Biochemist: The target is a bacterial carrier domain-containing protein, with this sequence: MQNAETANSELFKDVVQLIVEAVNLRGVDASTLTPETSLREGGLELDSIDILEIVVTIEHRYGVKIANAEDGKKHFRNLGSIAEFVRQHRVQP

The starting binder is a nanobody: QVQLVESGGGSVQAGGSLRLSCAASGSTLDNYWVGWFRQAPGKEREGVAALIDWIGVRYYADSVKGRFTVSLDNAKNTVYLQMNSLKPEDTALYYCAASSDYTRLLLGLGGYDYWGQGTQVTVSA

Structure prediction before any mutation:
């Protein structure tokens, strides 16, 4: 049985890999990506279409749904916030 | 379920401006993919602009890009279409529409579930 810290680390890696594939981040060294890495300025600098693709992909892959705009802004700020959203709202750990 | 009511249409001379409003009730628009569509006499309805505010999506048909701007006022639960540099070919009945499923058909009619009744825009030469 994995402890919570190990399970959260594996989830973060899974979410990051999914995002890298979804928006085709070629040449990005995944080891430089941290929970604090922003999707926008100062981080991955994705445009709104890329971010839409990430939202759709995350919702579909993990069976989660953004309920309102306030939650969307909160959860899709950086890589860590996305992973935490998935952890709290998916059907299984 | 969301209900949509357009307003702000009217008559204006070419080169003029109008701002259309799409007021929503029943649900907040910031959670929807919102589109503006138009239908000129004898033509098929066509997509004009699309918005998802919290992601930052603002998408425009080529025929209106640079002239039209879509925006959301969350406090009023209203989406606006600011139409500048209007041309006679912009004359049409304008509709707003919403979808709760983020559609990949940005300006496609088939992606939108909720529609208003429309507001008429007439642009004189």
């Amino acid at each position: 049985m994995q402890n919570a810290e190990t399970a959260n680390s594996e989830l973060f890696k899974d979410v990051v890999q999914l995002i890298v594939e979804a928006v085709n981040l070629r040449g990005v060294d995944a080891s430089t990506l941290t929970p604090e890495t922003s999707l926008r300025e100062g981080g991955l600098e994705l445009d709104s279409i890329d971010i839409l693709e990430i939202v759709v992909t995350i919702e579909h892959r993990y069976g989660v749904k953004i309920a309102n705009a306030e939650d969307g802004k909160k959860h899709f700020r950086n890589l860590g916030s996305i992973a935490e959203f998935v952890r709290q709202h998916r059907v299984q750990p | 379920q969301v209900q949509l009511v357009e307003s702000g249409g009217g008559s204006v001379q070419a080169g003029g401006s109008l701002r259309l409003s799409c007021a929503a009730s029943g649900s907040t628009l910031d959670n929807y993919w919102v589109g503006w569509f138009r239908q000129a006499p004898g033509k098929e309805r066509e997509g004009v602009a699309a918005l998802i505010d919290w992601i930052g999506v603002r998408y425009y048909a080529d025929s209106v890009k640079g002239r039209f701007t879509v925006s959301l006022d969350n406090a009023k639960n209203t989406v606006y279409l600011q139409m500048n540099s209007l041309k006679p070919e912009d004359t049409a009945l304008y509709y707003c529409a919403a979808s709760s499923d983020y559609t990949r058909l940005l300006l496609g009619l088939g992606g939108y579930d909720y529609w208003g009744q429309g507001t008429q825009v007439t642009v004189s030469a």

Numbering runs sequentially along each chain, with no antibody scheme. Where do they meet?

Structural biologist: On a largely helical patch around the target's L52. The binder's CDR2 places W54 against target V55, I66, A69, G72, K73 and F76, with I52, I55 and V57 nearby. CDR1 reaches target A67 to A69 and L52, while CDR3 meets K65, L52 and V55. All structures and outcomes here are computed, and none has been tested experimentally.

Biochemist: Would W33->V + W54->L + Y102->K strengthen binding?

Structural biologist: No, it is predicted to weaken sharply. The binder loses three aromatic rings: W54's broad contact, plus W33 and Y102 against target L52. No reliable pose emerges, plausibly because so much nonpolar surface disappears. The start remains the working design.

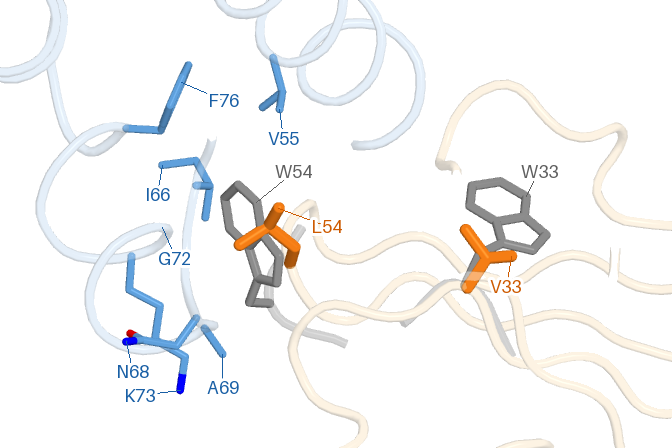
W54->L and W33->V on the earlier pose near target V55, I66 and F76, with old side chains gray, new ones orange and target residues blue. In every panel, a dashed line is a polar contact in that particular model; a bond that most other predictions lack is treated as absent in the text.

Biochemist: Is N31->R + W54->R + G56->R bad news for binding?

Structural biologist: Yes, very bad in the prediction, with no convincing placement. Binder N31 originally hydrogen bonds to the backbone of target A67 and A69, and G56 grazes S48. Arginine probably suits W54's mostly nonpolar surroundings poorly, though any of the three could contribute.

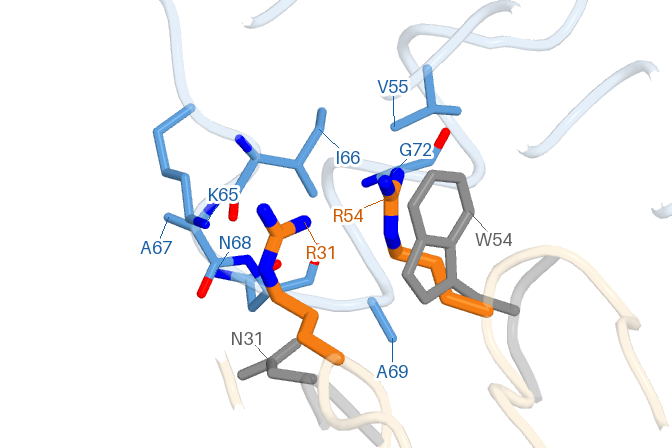
W54->R and N31->R on the earlier pose near target V55, I66, A67 and A69.

Biochemist: True or false: compared with the working design, I55->L changes binding very little.

Structural biologist: False; predicted binding deteriorates greatly. Binder I55 nestles against target S48, I51 and L52, and its backbone hydrogen bonds to R40. Leucine is equally large and hydrophobic but branches farther from the backbone. The pose becomes uncertain, suggesting that exact shape matters here.

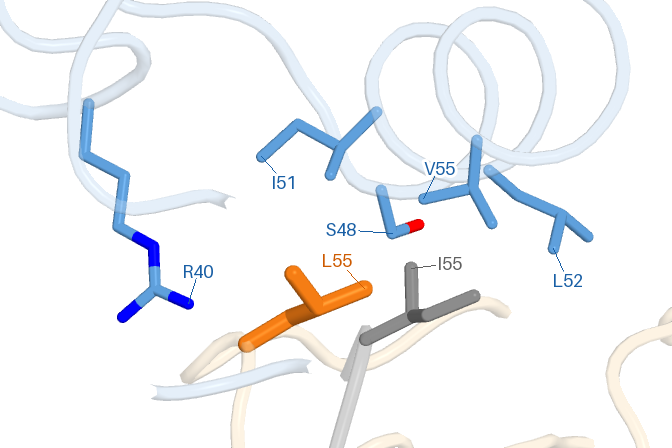
I55->L beside target R40, S48, I51 and L52.

Biochemist: With I55->T + V57->S + S100->D, is binding tightened or loosened?

Structural biologist: Much loosened, by the look of the model, which finds no dependable pose. Binder I55 and V57 together cover target S48, I49, I51 and L52, and smaller, polar side chains probably cover them poorly. Binder S100 only brushes target K65, so the aspartate's role is unclear.

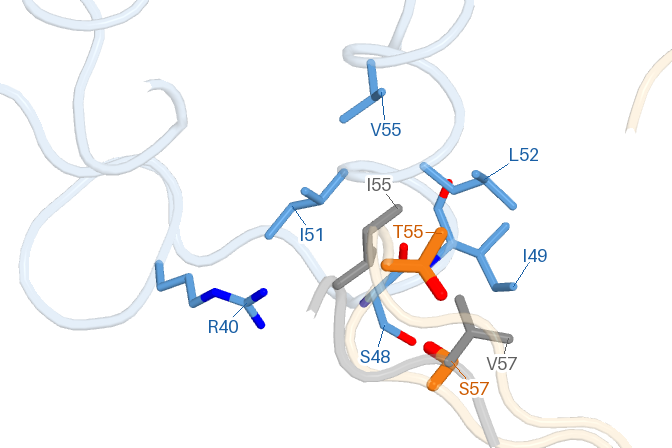
I55->T and V57->S on the earlier pose near target S48, I49, I51 and L52.

Biochemist: If the binder carries W33->M + W54->N + I55->M, does it bind more strongly?

Structural biologist: No, it is expected to bind far more weakly, without a settled pose. Asparagine cannot span the target surface from V55 to F76 as tryptophan does, and flexible methionines may be poor substitutes against target L52.

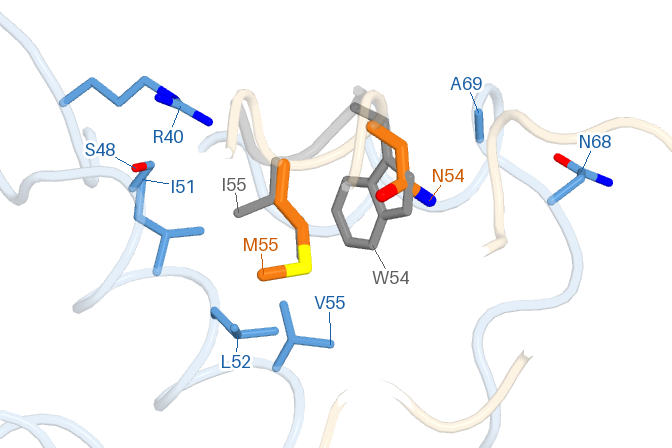
W54->N and I55->M on the earlier pose near target I51, L52, V55 and A69.

Biochemist: Is I52->L + G56->K + Y102->G bad news?

Structural biologist: Yes, the predicted loss is large, and the placement unreliable. Binder I52 and Y102 both rest on target L52. One is reshaped and the other loses its side chain, while a lysine arrives near target S48. Their effects cannot be separated.

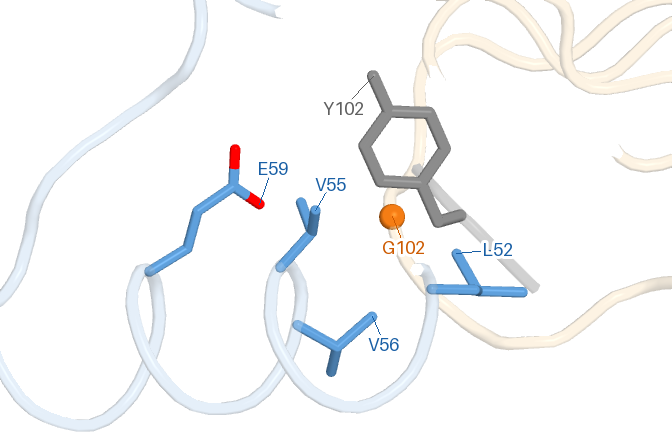
Y102->G on the earlier pose near target L52, V55 and V56.

Biochemist: True or false: I52->F + G56->K + V57->H makes little difference.

Structural biologist: False; computed binding falls steeply. Rings replace the binder's compact I52 and V57, which lie against target L52 and, for V57, also S48 and I49. Crowding is plausible, but there is no trustworthy pose to show it.

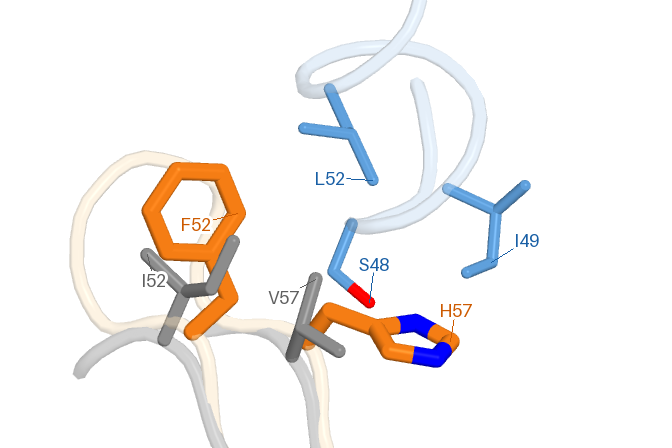
V57->H and I52->F on the earlier pose near target S48, I49 and L52.

Biochemist: Does G56->S + V57->F + Y102->G tighten or loosen binding?

Structural biologist: It loosens it greatly in the model, leaving the pose unresolved. Phenylalanine may be too bulky beside target I49, and the binder's ring against target L52 and V55 is gone. Replacing glycine may also restrict the CDR2 backbone.

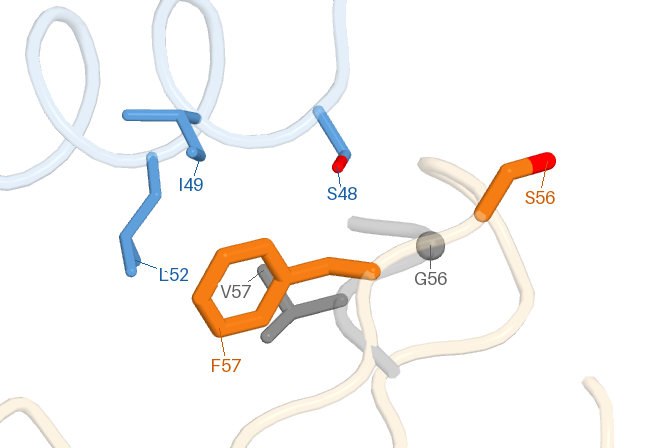
V57->F and G56->S beside target S48, I49 and L52.

Biochemist: Would V57->I + S100->R + R104->L make binding stronger?

Structural biologist: Yes, far stronger by prediction, and this becomes the working design. Binder I57 keeps valine's contacts with target S48, I49 and L52 using one more carbon. Binder L104 settles against target L52 and E53, where arginine has no consistent contact, while R100 finds no steady partner. The binder's I55 gains a backbone hydrogen bond to target S48, though W54 loses target I66. Better nonpolar coverage seems the likely reason, but no single replacement can take the credit.

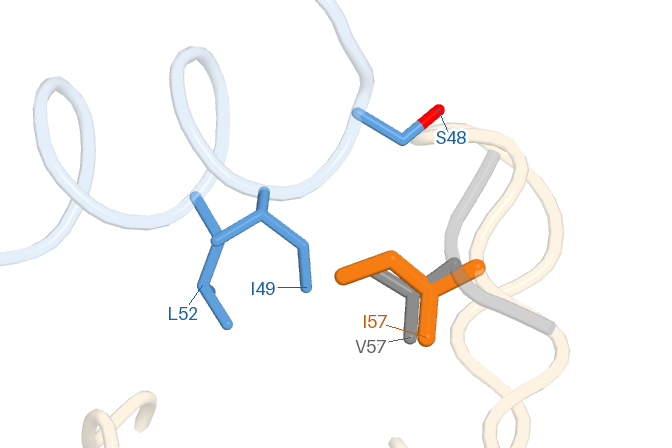
V57->I beside target S48, I49 and L52.

Biochemist: Is N31->R + I52->L + G56->A bad news for that design?

Structural biologist: Yes, predicted binding is far worse, with no credible pose. Binder N31 now rests on target N68, I52 on L52, and G56 skims S48. A long, charged arginine could disturb the first contact, but the two subtler replacements may matter too.

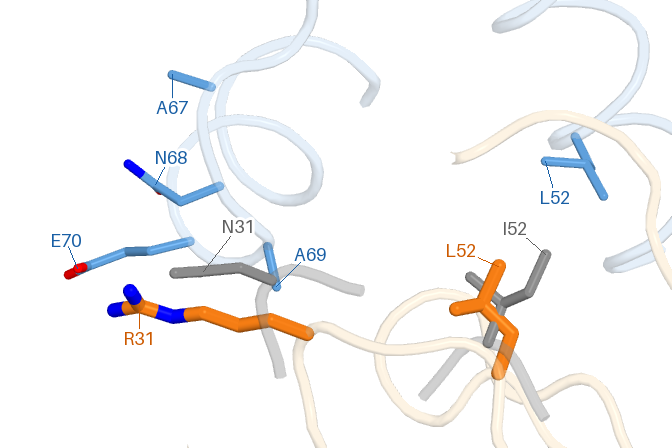
N31->R and I52->L near target L52, A67, N68 and A69.

Biochemist: True or false: I52->A hardly changes binding.

Structural biologist: False; modelled binding deteriorates severely, and no firm pose remains. Binder I52 leans only on target L52, yet trimming it is enough. It may fill a critical space or brace CDR2. With leucine and phenylalanine also appearing in weaker variants, isoleucine's shape seems preferred.

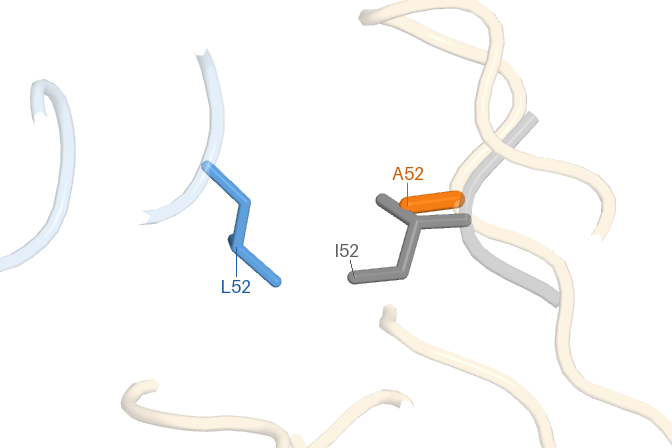
Binder I52->A beside target L52.

Biochemist: With D30->K + G56->N + Y102->V, is binding tighter or looser?

Structural biologist: Much looser, the prediction suggests, without a clear placement. Valine probably cannot match the reach of binder Y102 across target L52, V55 and now I66. Binder D30 only grazes target A69, but a lysine there could be repelled by target K73.

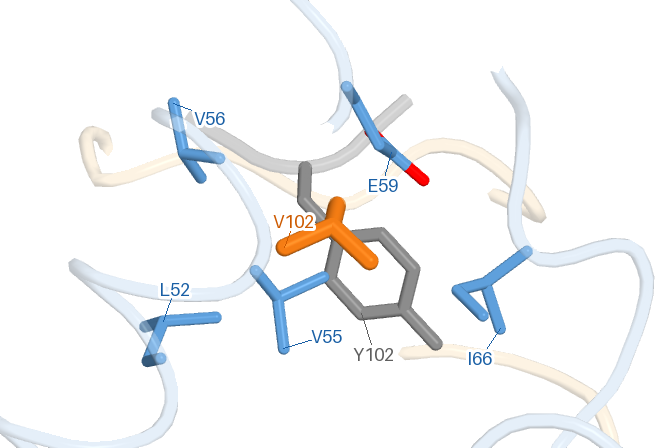
Y102->V near target L52, V55 and I66.

Biochemist: Would R100->K + D101->N + T103->R strengthen binding?

Structural biologist: No, it is computed to weaken substantially. Binder K100 gains a hydrogen bond to the backbone of target A67, but neutral N101 gives up the salt bridge to target K65. Binder R103 loses threonine's slight touch on target L52 and V56. The binder's Y102 and L104 also leave target L52, and L104 leaves E53, suggesting that CDR3 sits less snugly.

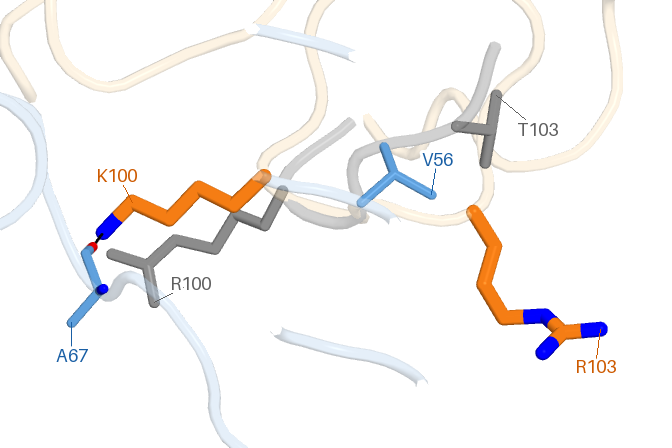
T103->R and R100->K near target V56 and A67.

Biochemist: Is N31->Q + I55->Q + L104->F bad news?

Structural biologist: Yes, predicted binding is much poorer, and the binder docks differently. Its Q31 loses target N68, and Q55 merely brushes target I49, without isoleucine's packing or backbone hydrogen bonds. Binder F104 moves from leucine's place by target L52 and E53 to the V55 and F76 patch that W54 occupies in the working design. That patch seems to attract aromatic rings, but filling it does not ensure a good interface.

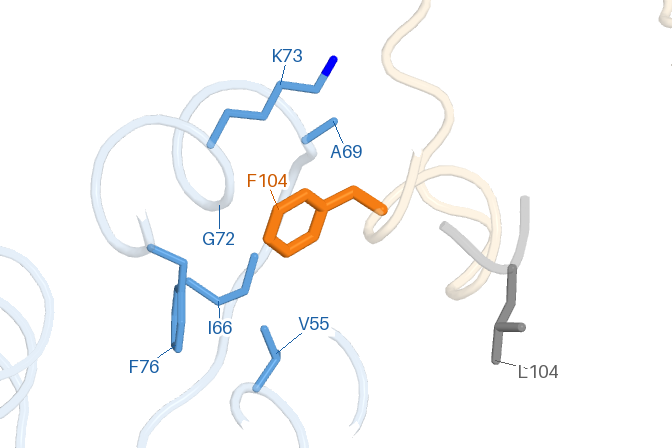
L104->F near target V55, I66, A69 and F76, with the earlier binder laid onto the variant's pose.

Biochemist: True or false: G56->K + D101->Q + Y102->W leaves binding about the same.

Structural biologist: False; a large drop is predicted. Binder W102 keeps target V55 and I66 and hydrogen bonds to the I66 backbone, but loses target L52. Binder Q101 forfeits the K65 salt bridge, and K56 still just skims target S48. Elsewhere, binder W54 loses target F76, and I55 loses its R40 bond and S48 packing. The new bond apparently cannot compensate.

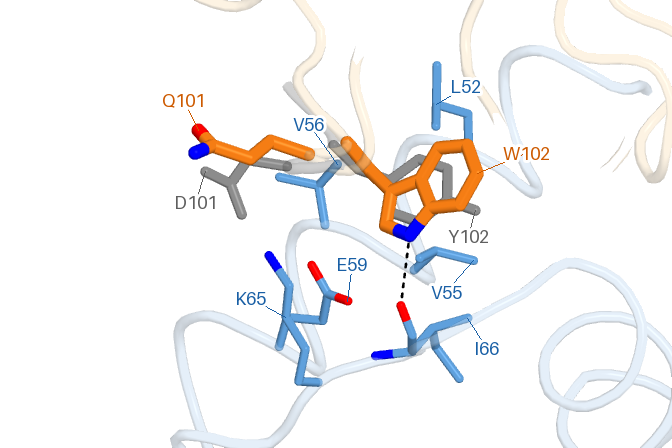
Y102->W and D101->Q near target L52, V55, K65 and I66.

Biochemist: Does D30->E tighten or loosen binding?

Structural biologist: It tightens it, by the look of the prediction, and is carried into the working design. Aspartate only grazes target A69, whereas glutamate lies against it and forms a salt bridge with target K73. The extra methylene apparently brings the charge within reach. The binder's R100 also gains a hydrogen bond to the target's A67 backbone, and L104 picks up target V56.

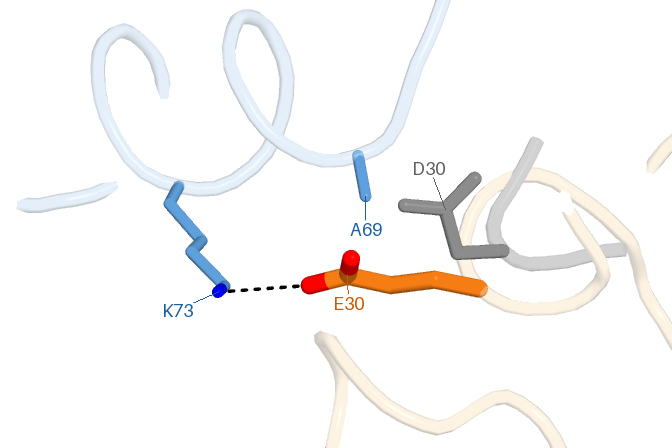
D30->E beside target A69 and K73.

Biochemist: Would I55->L + T103->S + G111->E make binding stronger?

Structural biologist: No, it is expected to be far weaker, with no reliable pose. Binder T103 only skims target L52 and V56, and G111 has no steady contact. Reshaping I55 against target S48, I51 and L52 is the main suspect, since that replacement alone sharply weakens the starting design's predicted binding.

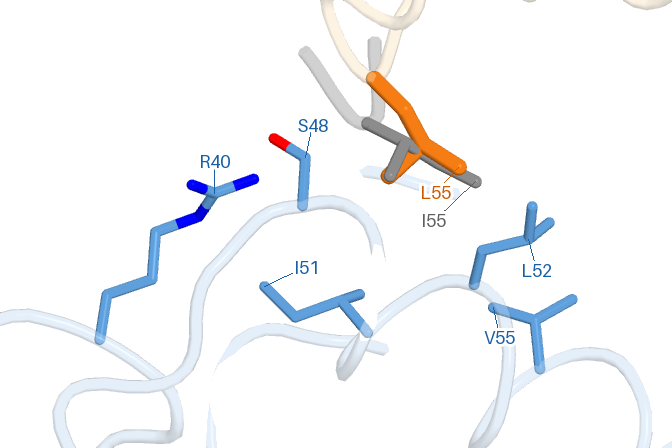
I55->L beside target R40, S48, I51 and L52.

Biochemist: Which design is best overall?

Structural biologist: The one carrying D30->E + V57->I + S100->R + R104->L, predicted to bind far better than the start, with a confidently modelled interface: QVQLVESGGGSVQAGGSLRLSCAASGSTLENYWVGWFRQAPGKEREGVAALIDWIGIRYYADSVKGRFTVSLDNAKNTVYLQMNSLKPEDTALYYCAASRDYTLLLLGLGGYDYWGQGTQVTVSA

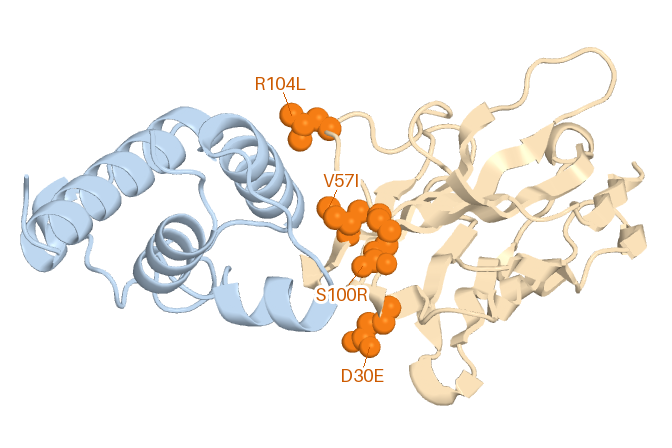
The final complex, with the target pale blue, the binder pale orange and side chains that differ from the start as orange spheres.

Biochemist: What does this target want from a binder?

Structural biologist: The predictions favor closely fitted hydrophobic side chains around target L52: binder I52, I55, I57, Y102, L104 and L106. They favor a broad aromatic, W54, over target V55, A69, G72, K73 and F76. At the edges, acidic binder residues E30 and D101 pair with target K73 and K65. Hydrogen bonds complete the fit, from binder N31 and R100 to the target backbone, and from the backbone of binder I55 and G56 to target S48, with I55 also reaching R40.

They disfavor shrinking binder I52 or reshaping I55, even to leucine. Replacing binder W54, G56 or Y102, neutralizing D101, or putting a ring or polar group at 57 also looks risky, although that evidence comes only from combined replacements.